Scientist: An exposed isoleucine sits on a strand of ubiquitin-related modifier 1, in the site this nanobody is modelled to cover.

The target sequence is: MTELNITLQFSGGMELLFDKQIEIKTSIPSEINGVKTTMKELIEFVKDKHLKERPELFVDGDTVRPGILVLINDADWELEGELEYEVAEGDKIVFISTLHGG

The starting nanobody is: EVQLLESGGGEVQPGGSLRLSCAASGFTLSDALMSWYRQAPGKQREWVSYITPDGETGYAESVKGRFTISRDNAKNTLYLQMSSLRAEDTAVYYCAKPNSDGRPYPGPGRRYVWGQGTLVTVKP

Predicted starting complex, target first:
Amino acid sequence: MTELNITLQFSGGMELLFDKQIEIKTSIPSEINGVKTTMKELIEFVKDKHLKERPELFVDGDTVRPGILVLINDADWELEGELEYEVAEGDKIVFISTLHGG
Amino acid sequence: EVQLLESGGGEVQPGGSLRLSCAASGFTLSDALMSWYRQAPGKQREWVSYITPDGETGYAESVKGRFTISRDNAKNTLYLQMSSLRAEDTAVYYCAKPNSDGRPYPGPGRRYVWGQGTLVTVKP
């Protein structure tokens, strides 16, 4: 199984959910359960493997919480297919938001 | 209602400077993650910069060191200071606010509130 090397970045306070790590270099399988890894699988992977607390501040269902800006290689993921974007080797994925939960 | 109104675009020579403004109404600008985007003729809209409520900023690699995002909370206005402008910076520039109504959005374009844009032309 081929692994993809990716960079995760967190800003705006998101890093607090990840033990104050502003950048995580990690790897993820290129396929999960026989399906190519997309942002949907990546978000679940990040939640399961790297998120330290308060999952409701990062995810809402199978996607990120509303109001989080997601950038894939400096492009807004909305323009790249959002959850259906197929993750590629060397991708840089940035999650930016505040943690003002009321 | 949330509204964004960009201004400050115009024609400049290469190497020149402009400051774009984005007047916000219907919300407190300092409470929102705000972004600038641009769209050159025939190209997809691309992200340029963001600023968080805490004042953290980020820039696309193509504009780092040349553009500075800022805001004036008393005027509820977002700014983009552009310097060392190049022909490839020619585009319609938009400010954007994420739509934060608490549910996932089906379909394109519903994640953000956009302004109408302001044209920046860098003469060849």

Numbering runs sequentially along each chain, with no antibody scheme. How do the two meet?

Colleague: The binder's L33 and Y50 rest on that isoleucine, target I96, and on nearby L69. Its Y37 and Y112 hydrogen-bond to target D76, and its R111 pairs with target E82. However believable they sound, all the structures and binding effects here are computed rather than measured.

Scientist: Taking that as the working design, does the D54H/Y112I variant match, exceed or fall short of its binding?

Colleague: It roughly matches it in the predictions, so neither change is kept. In CDR3, isoleucine gives up the tyrosine's hydrogen bond to target D76 and most of its packing against L69, D76 and E78. In CDR2, position 54 loses only a faint contact with target G12.

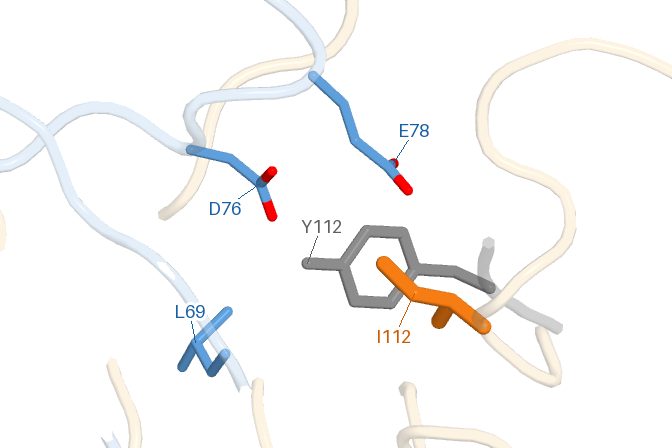
Y112I beside target L69, D76 and E78, with the old side chain gray, the new one orange and target residues blue. These views use one predicted model apiece and draw its polar contacts as dashes; only those that persist from model to model count as bonds in the text.

Scientist: Should T52R/P108S go into affinity maturation?

Colleague: No, it is predicted to undermine binding. T52 in CDR2 sits against target G12, and P108 in CDR3 grazes target E78. The variant cannot be placed reliably. Arginine may be too long for that spot, but the two changes can't be separated.

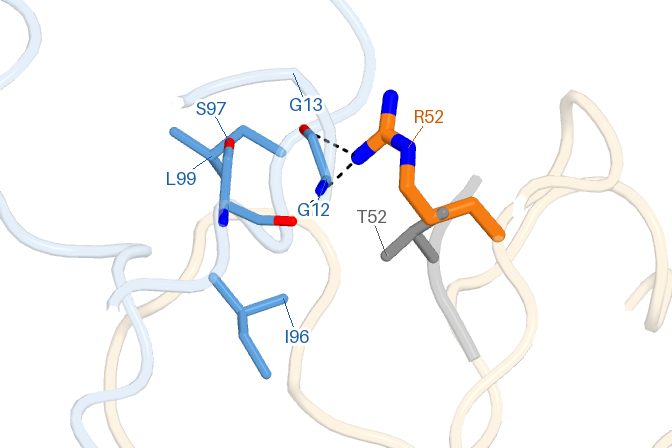
T52R near target G12, G13, I96 and S97.

Scientist: Does Y112H improve binding, or is it a liability?

Colleague: It greatly improves predicted binding and enters the working design. Histidine only brushes target L69, D76 and E78, dropping the hydrogen bond to D76, while the binder's R110 gains a backbone hydrogen bond to target E78. Perhaps the smaller ring lets CDR3 settle differently. Reduced contact alone seems insufficient, since the isoleucine variant has that without a gain.

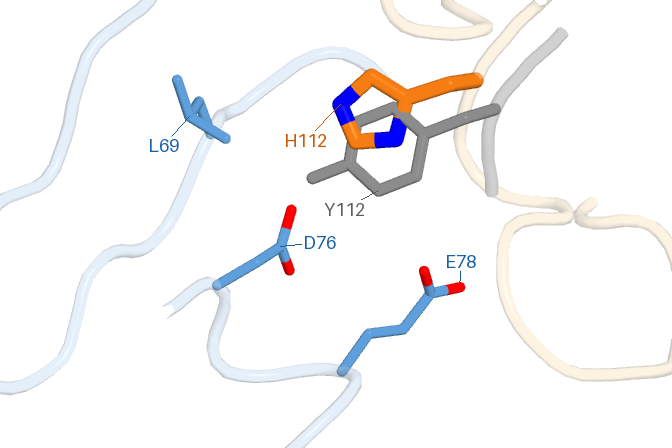
Y112H with target L69, D76 and E78.

Scientist: Should P104R/G109L count as a gain-of-binding variant?

Colleague: Yes, it gains in the model, and both CDR3 changes are kept. Where G109 offers a backbone hydrogen bond to target E78, leucine lays a side chain across D76, E78 and L79. R104 just reaches target E82, whereas proline has no lasting contact. Added burial and a positive charge near acidic residues could both contribute.

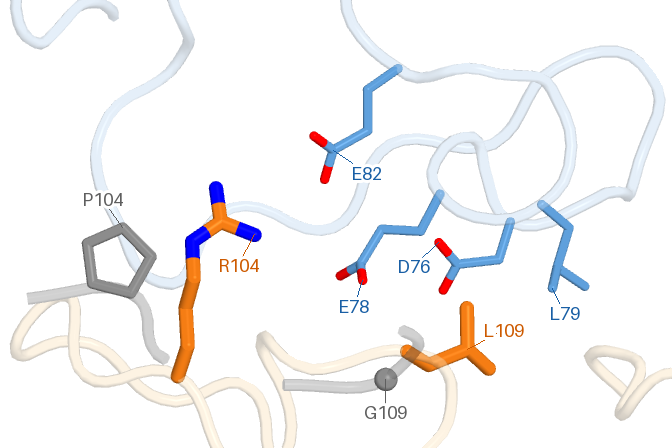
P104R/G109L with target D76, E78, L79 and E82.

Scientist: How does L33A compare with the working design?

Colleague: Its predicted binding falls short, so leucine stays. This CDR1 residue presses against target L69 and I96, while alanine only skims I96, S97 and T98. A methyl group is probably too small to cover the hydrophobic patch.

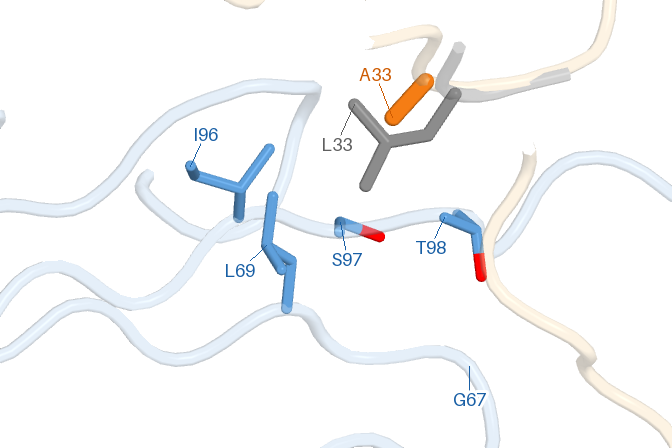
L33A facing target L69, I96, S97 and T98.

Scientist: Is S100P/P108G worth taking into maturation?

Colleague: No, it is expected to weaken binding severely. The two CDR3 positions look much as before: 100 grazes target P66 and G67, and 108 has no stable partner. Elsewhere, binder E61 loses its backbone hydrogen bond to target D74 and binder L109 comes off target D76 and E78, although binder Q44 picks up target L79. Adding one proline and removing another may upset the loop's shape.

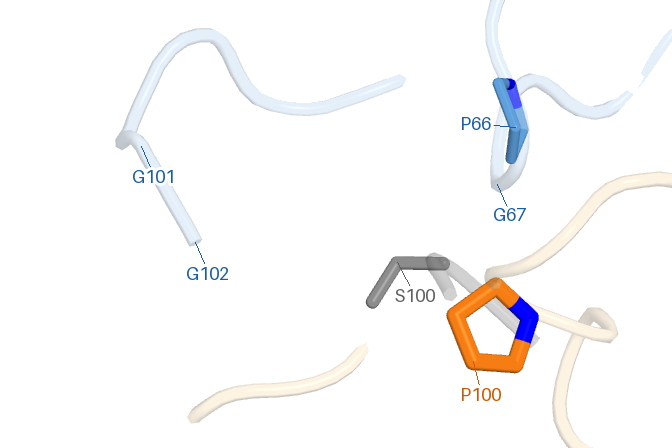
S100P near target P66 and G67.

Scientist: Is G102W a help or a liability?

Colleague: Neither, by the predictions, and it is left out. Glycine at this CDR3 position lightly meets target P66, while tryptophan lies against T63 and P66. Other contacts appear, including a hydrogen bond from binder R103 to the backbone of target D60, but binder L109 loses its packing with target D76 and E78. The gains and losses may cancel.

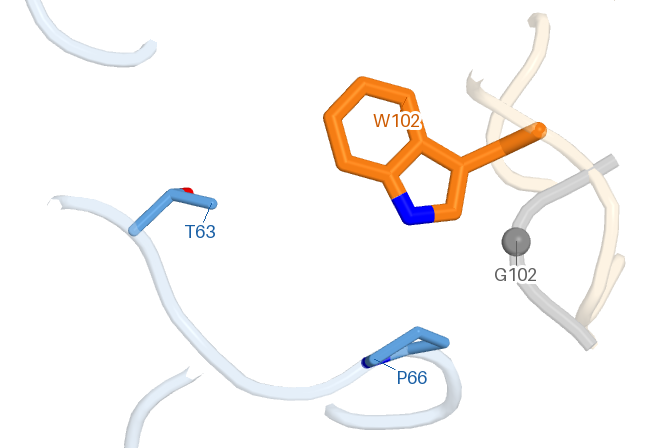
G102W with target T63 and P66.

Scientist: Does Y50F qualify as a gain in binding?

Colleague: No, the computed effect is neutral, and tyrosine stays. Either ring at this CDR2 position covers target I96, which suggests the hydroxyl adds little here.

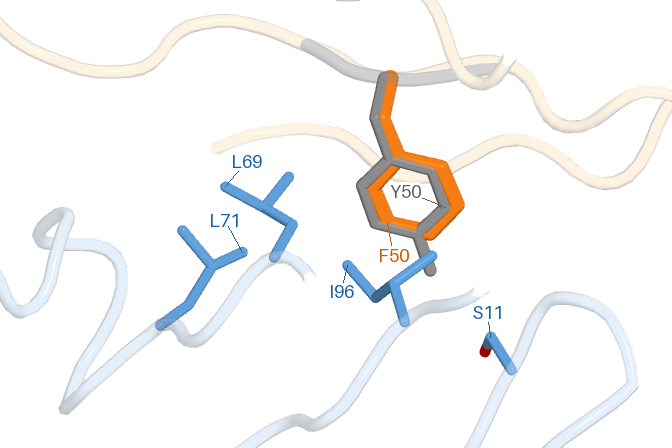
Y50F among target S11, L69, L71 and I96.

Scientist: Does D31H retain the working design's binding, beat it or trail it?

Colleague: It is predicted to retain it, and isn't adopted. In CDR1, aspartate skims target T98 and G102, and histidine skims target T98 and H100. Such marginal contact probably leaves little to gain or lose.

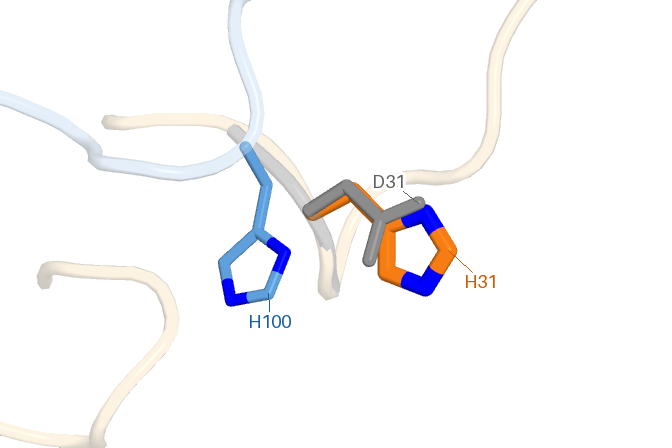
D31H near target H100.

Scientist: Should R104Q/R110K go forward to maturation?

Colleague: It's optional, as modelled binding seems unaffected, and both arginines stay. Q104 loses a slight contact with target E82. K110 preserves the hydrogen bond to target E78, which comes from the backbone and so need not depend on the side chain.

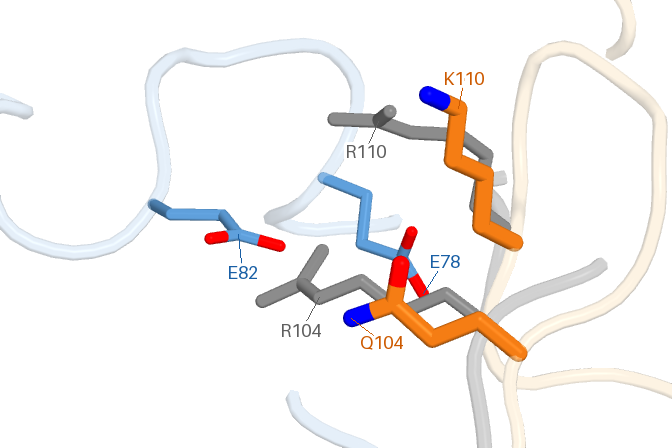
R104Q/R110K with target E78 and E82.

Scientist: Does S100D/G102K help binding or hurt it?

Colleague: It's neutral in the model, so the working design stands. Binder K102 forms a salt bridge with target D60 and leans on P66 more than glycine does, while position 100 still only grazes target P66 and G67. An exposed salt bridge may barely repay the cost of displacing water.

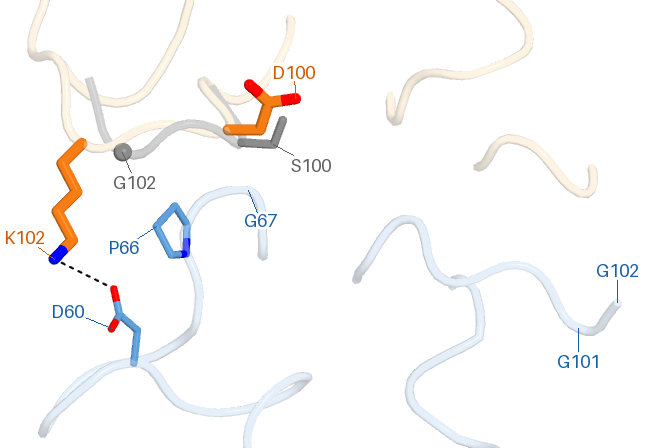
S100D/G102K near target D60, P66 and G67.

Scientist: Would you call Y50N a gain-of-binding variant?

Colleague: No, it loses heavily in predicted binding and is dropped. Tyrosine covers target I96, and with asparagine no dependable bound arrangement emerges. A short polar side chain is probably a poor substitute for a ring on this hydrophobic surface, especially as phenylalanine is tolerated.

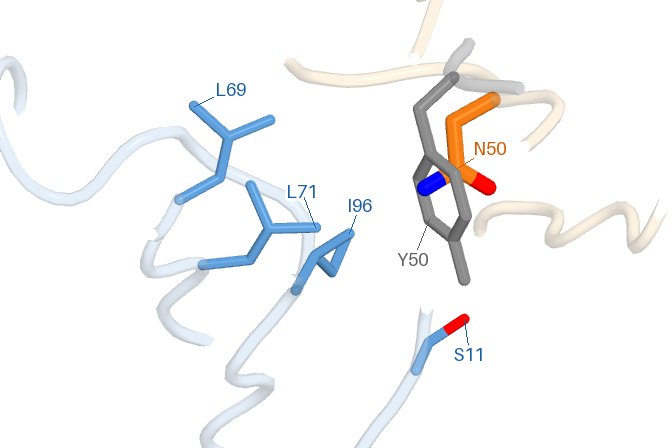
Y50N with target S11, L69, L71 and I96.

Scientist: Where does L33I stand against the working design?

Colleague: About level in computed binding, so leucine remains. Isoleucine holds on to target I96 and trades L69 for S97. Similar size and hydrophobicity appear to be enough.

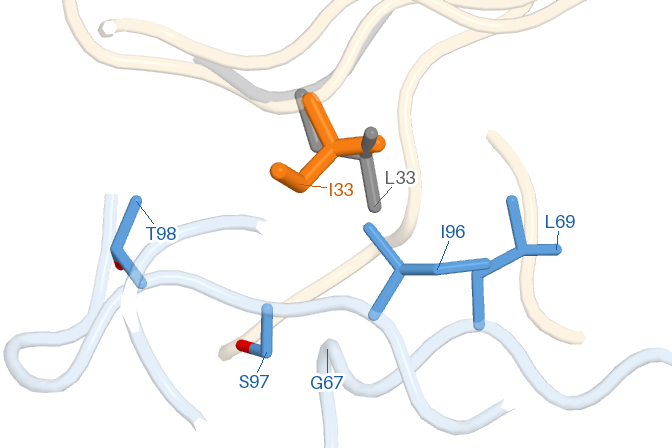
L33I facing target L69, I96 and S97.

Scientist: Does D54G belong in the maturation round?

Colleague: Yes, it is predicted to boost binding, and it is carried forward. Neither residue has a persistent target contact, so the contacts don't explain it. Glycine might ease a turn in CDR2, but that is conjecture.

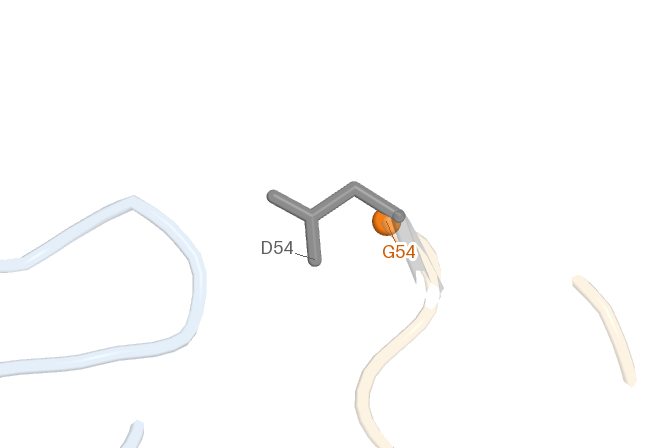
D54G, with no target residue close enough to be drawn.

Scientist: Is L33R an improvement or a liability?

Colleague: A serious liability in the predictions, and it is rejected. The model finds no trustworthy placement for the variant. Leucine lies on target L69 and I96, where a long, charged side chain would probably be costly to bury.

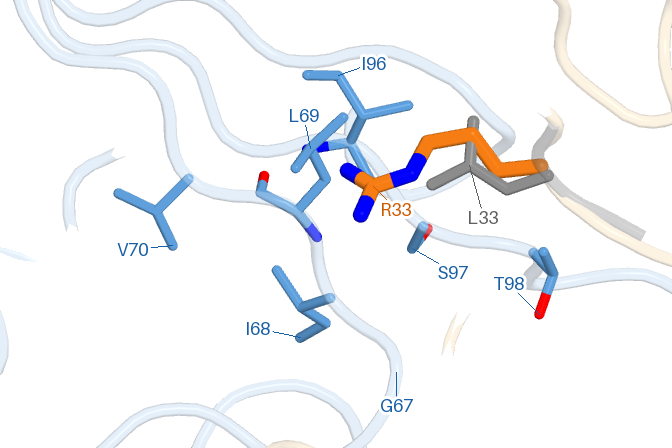
L33R, laid onto the earlier design's pose, near target L69, I96, S97 and T98.

Scientist: Should Y50W/T52H be considered a gain in binding?

Colleague: No, computed binding drops sharply, and neither change is kept. W50 stays on target I96 but exchanges L71 for S11. H52 still meets target G12 and adds hydrogen bonds to the backbones of G12 and S97. Yet the nanobody shifts, its L33 leaving target L69 and its P53 leaving target T98. The two larger side chains may crowd the interface, though neither can be blamed alone.

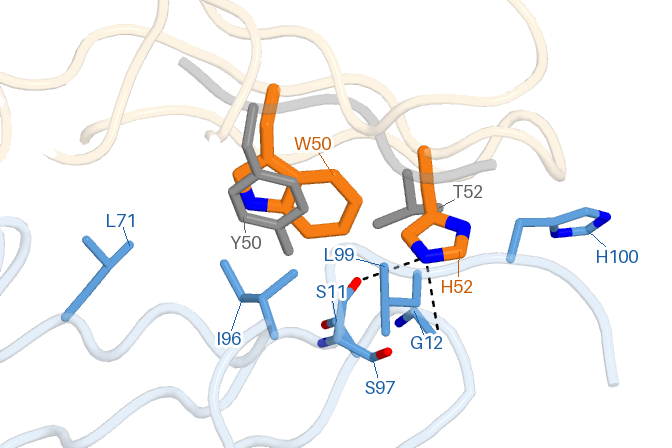
Y50W/T52H with target S11, G12, L71, I96 and S97.

Scientist: Does P98H/R110G equal, exceed or fall short of the working design?

Colleague: It exceeds it in predicted binding, and both CDR3 changes are kept. Proline simply rests on target G67, whereas histidine also hydrogen-bonds to that backbone and reaches L69. G110 retains the backbone hydrogen bond to target E78. Binder R104 gains salt bridges with target E78 and E82, and binder A60 meets target D74, while binder Y37 loses its packing against target D76. Either change, or both, could be responsible.

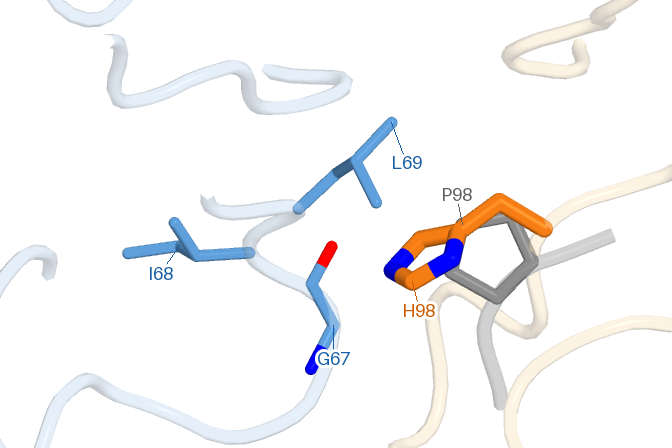
P98H with target G67, I68 and L69.

Scientist: Which design ranks highest overall?

Colleague: The one carrying D54G/P98H/P104R/G109L/R110G/Y112H, which is predicted to bind far better than the start, with a confidently modelled interface.

Its sequence is: EVQLLESGGGEVQPGGSLRLSCAASGFTLSDALMSWYRQAPGKQREWVSYITPGGETGYAESVKGRFTISRDNAKNTLYLQMSSLRAEDTAVYYCAKHNSDGRRYPGPLGRHVWGQGTLVTVKP

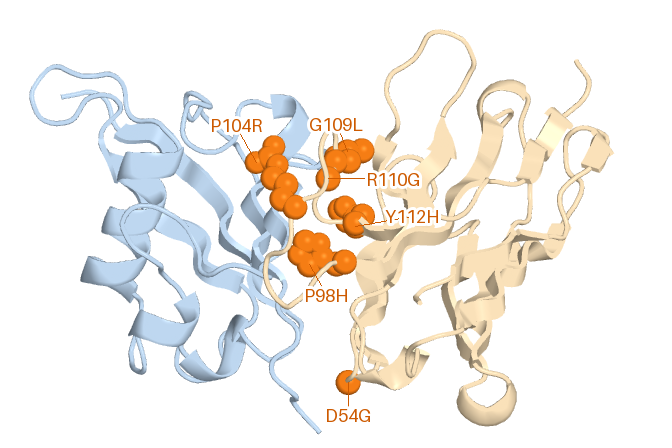
The whole final complex, with the target pale blue, the binder pale orange and side chains that differ from the start as orange spheres.

Scientist: So what does this target want from a binder?

Colleague: The predictions favor hydrophobic cover for the target's L69, L71 and I96: leucine or isoleucine at binder position 33, tyrosine or phenylalanine at 50, and framework W47 alongside. Around that core, binder T52 sits on target G12, binder H98 bonds to the backbone of target G67, and binder Y37 bonds to target D76.

At the target's acidic stretch from D76 to E82, the favored design supplies leucine at 109, backbone hydrogen bonds from 109 and 110, and arginines at 104 and 111, though R104 appears replaceable in an earlier working design. The predictions also prefer histidine to tyrosine at 112, and glycine to aspartate at 54.

They argue against a tiny or positively charged residue at 33, a small polar one at 50, enlarging 50 and 52 together, and the T52R/P108S and S100P/P108G pairs. Extra contacts from binder position 102 bring no expected gain.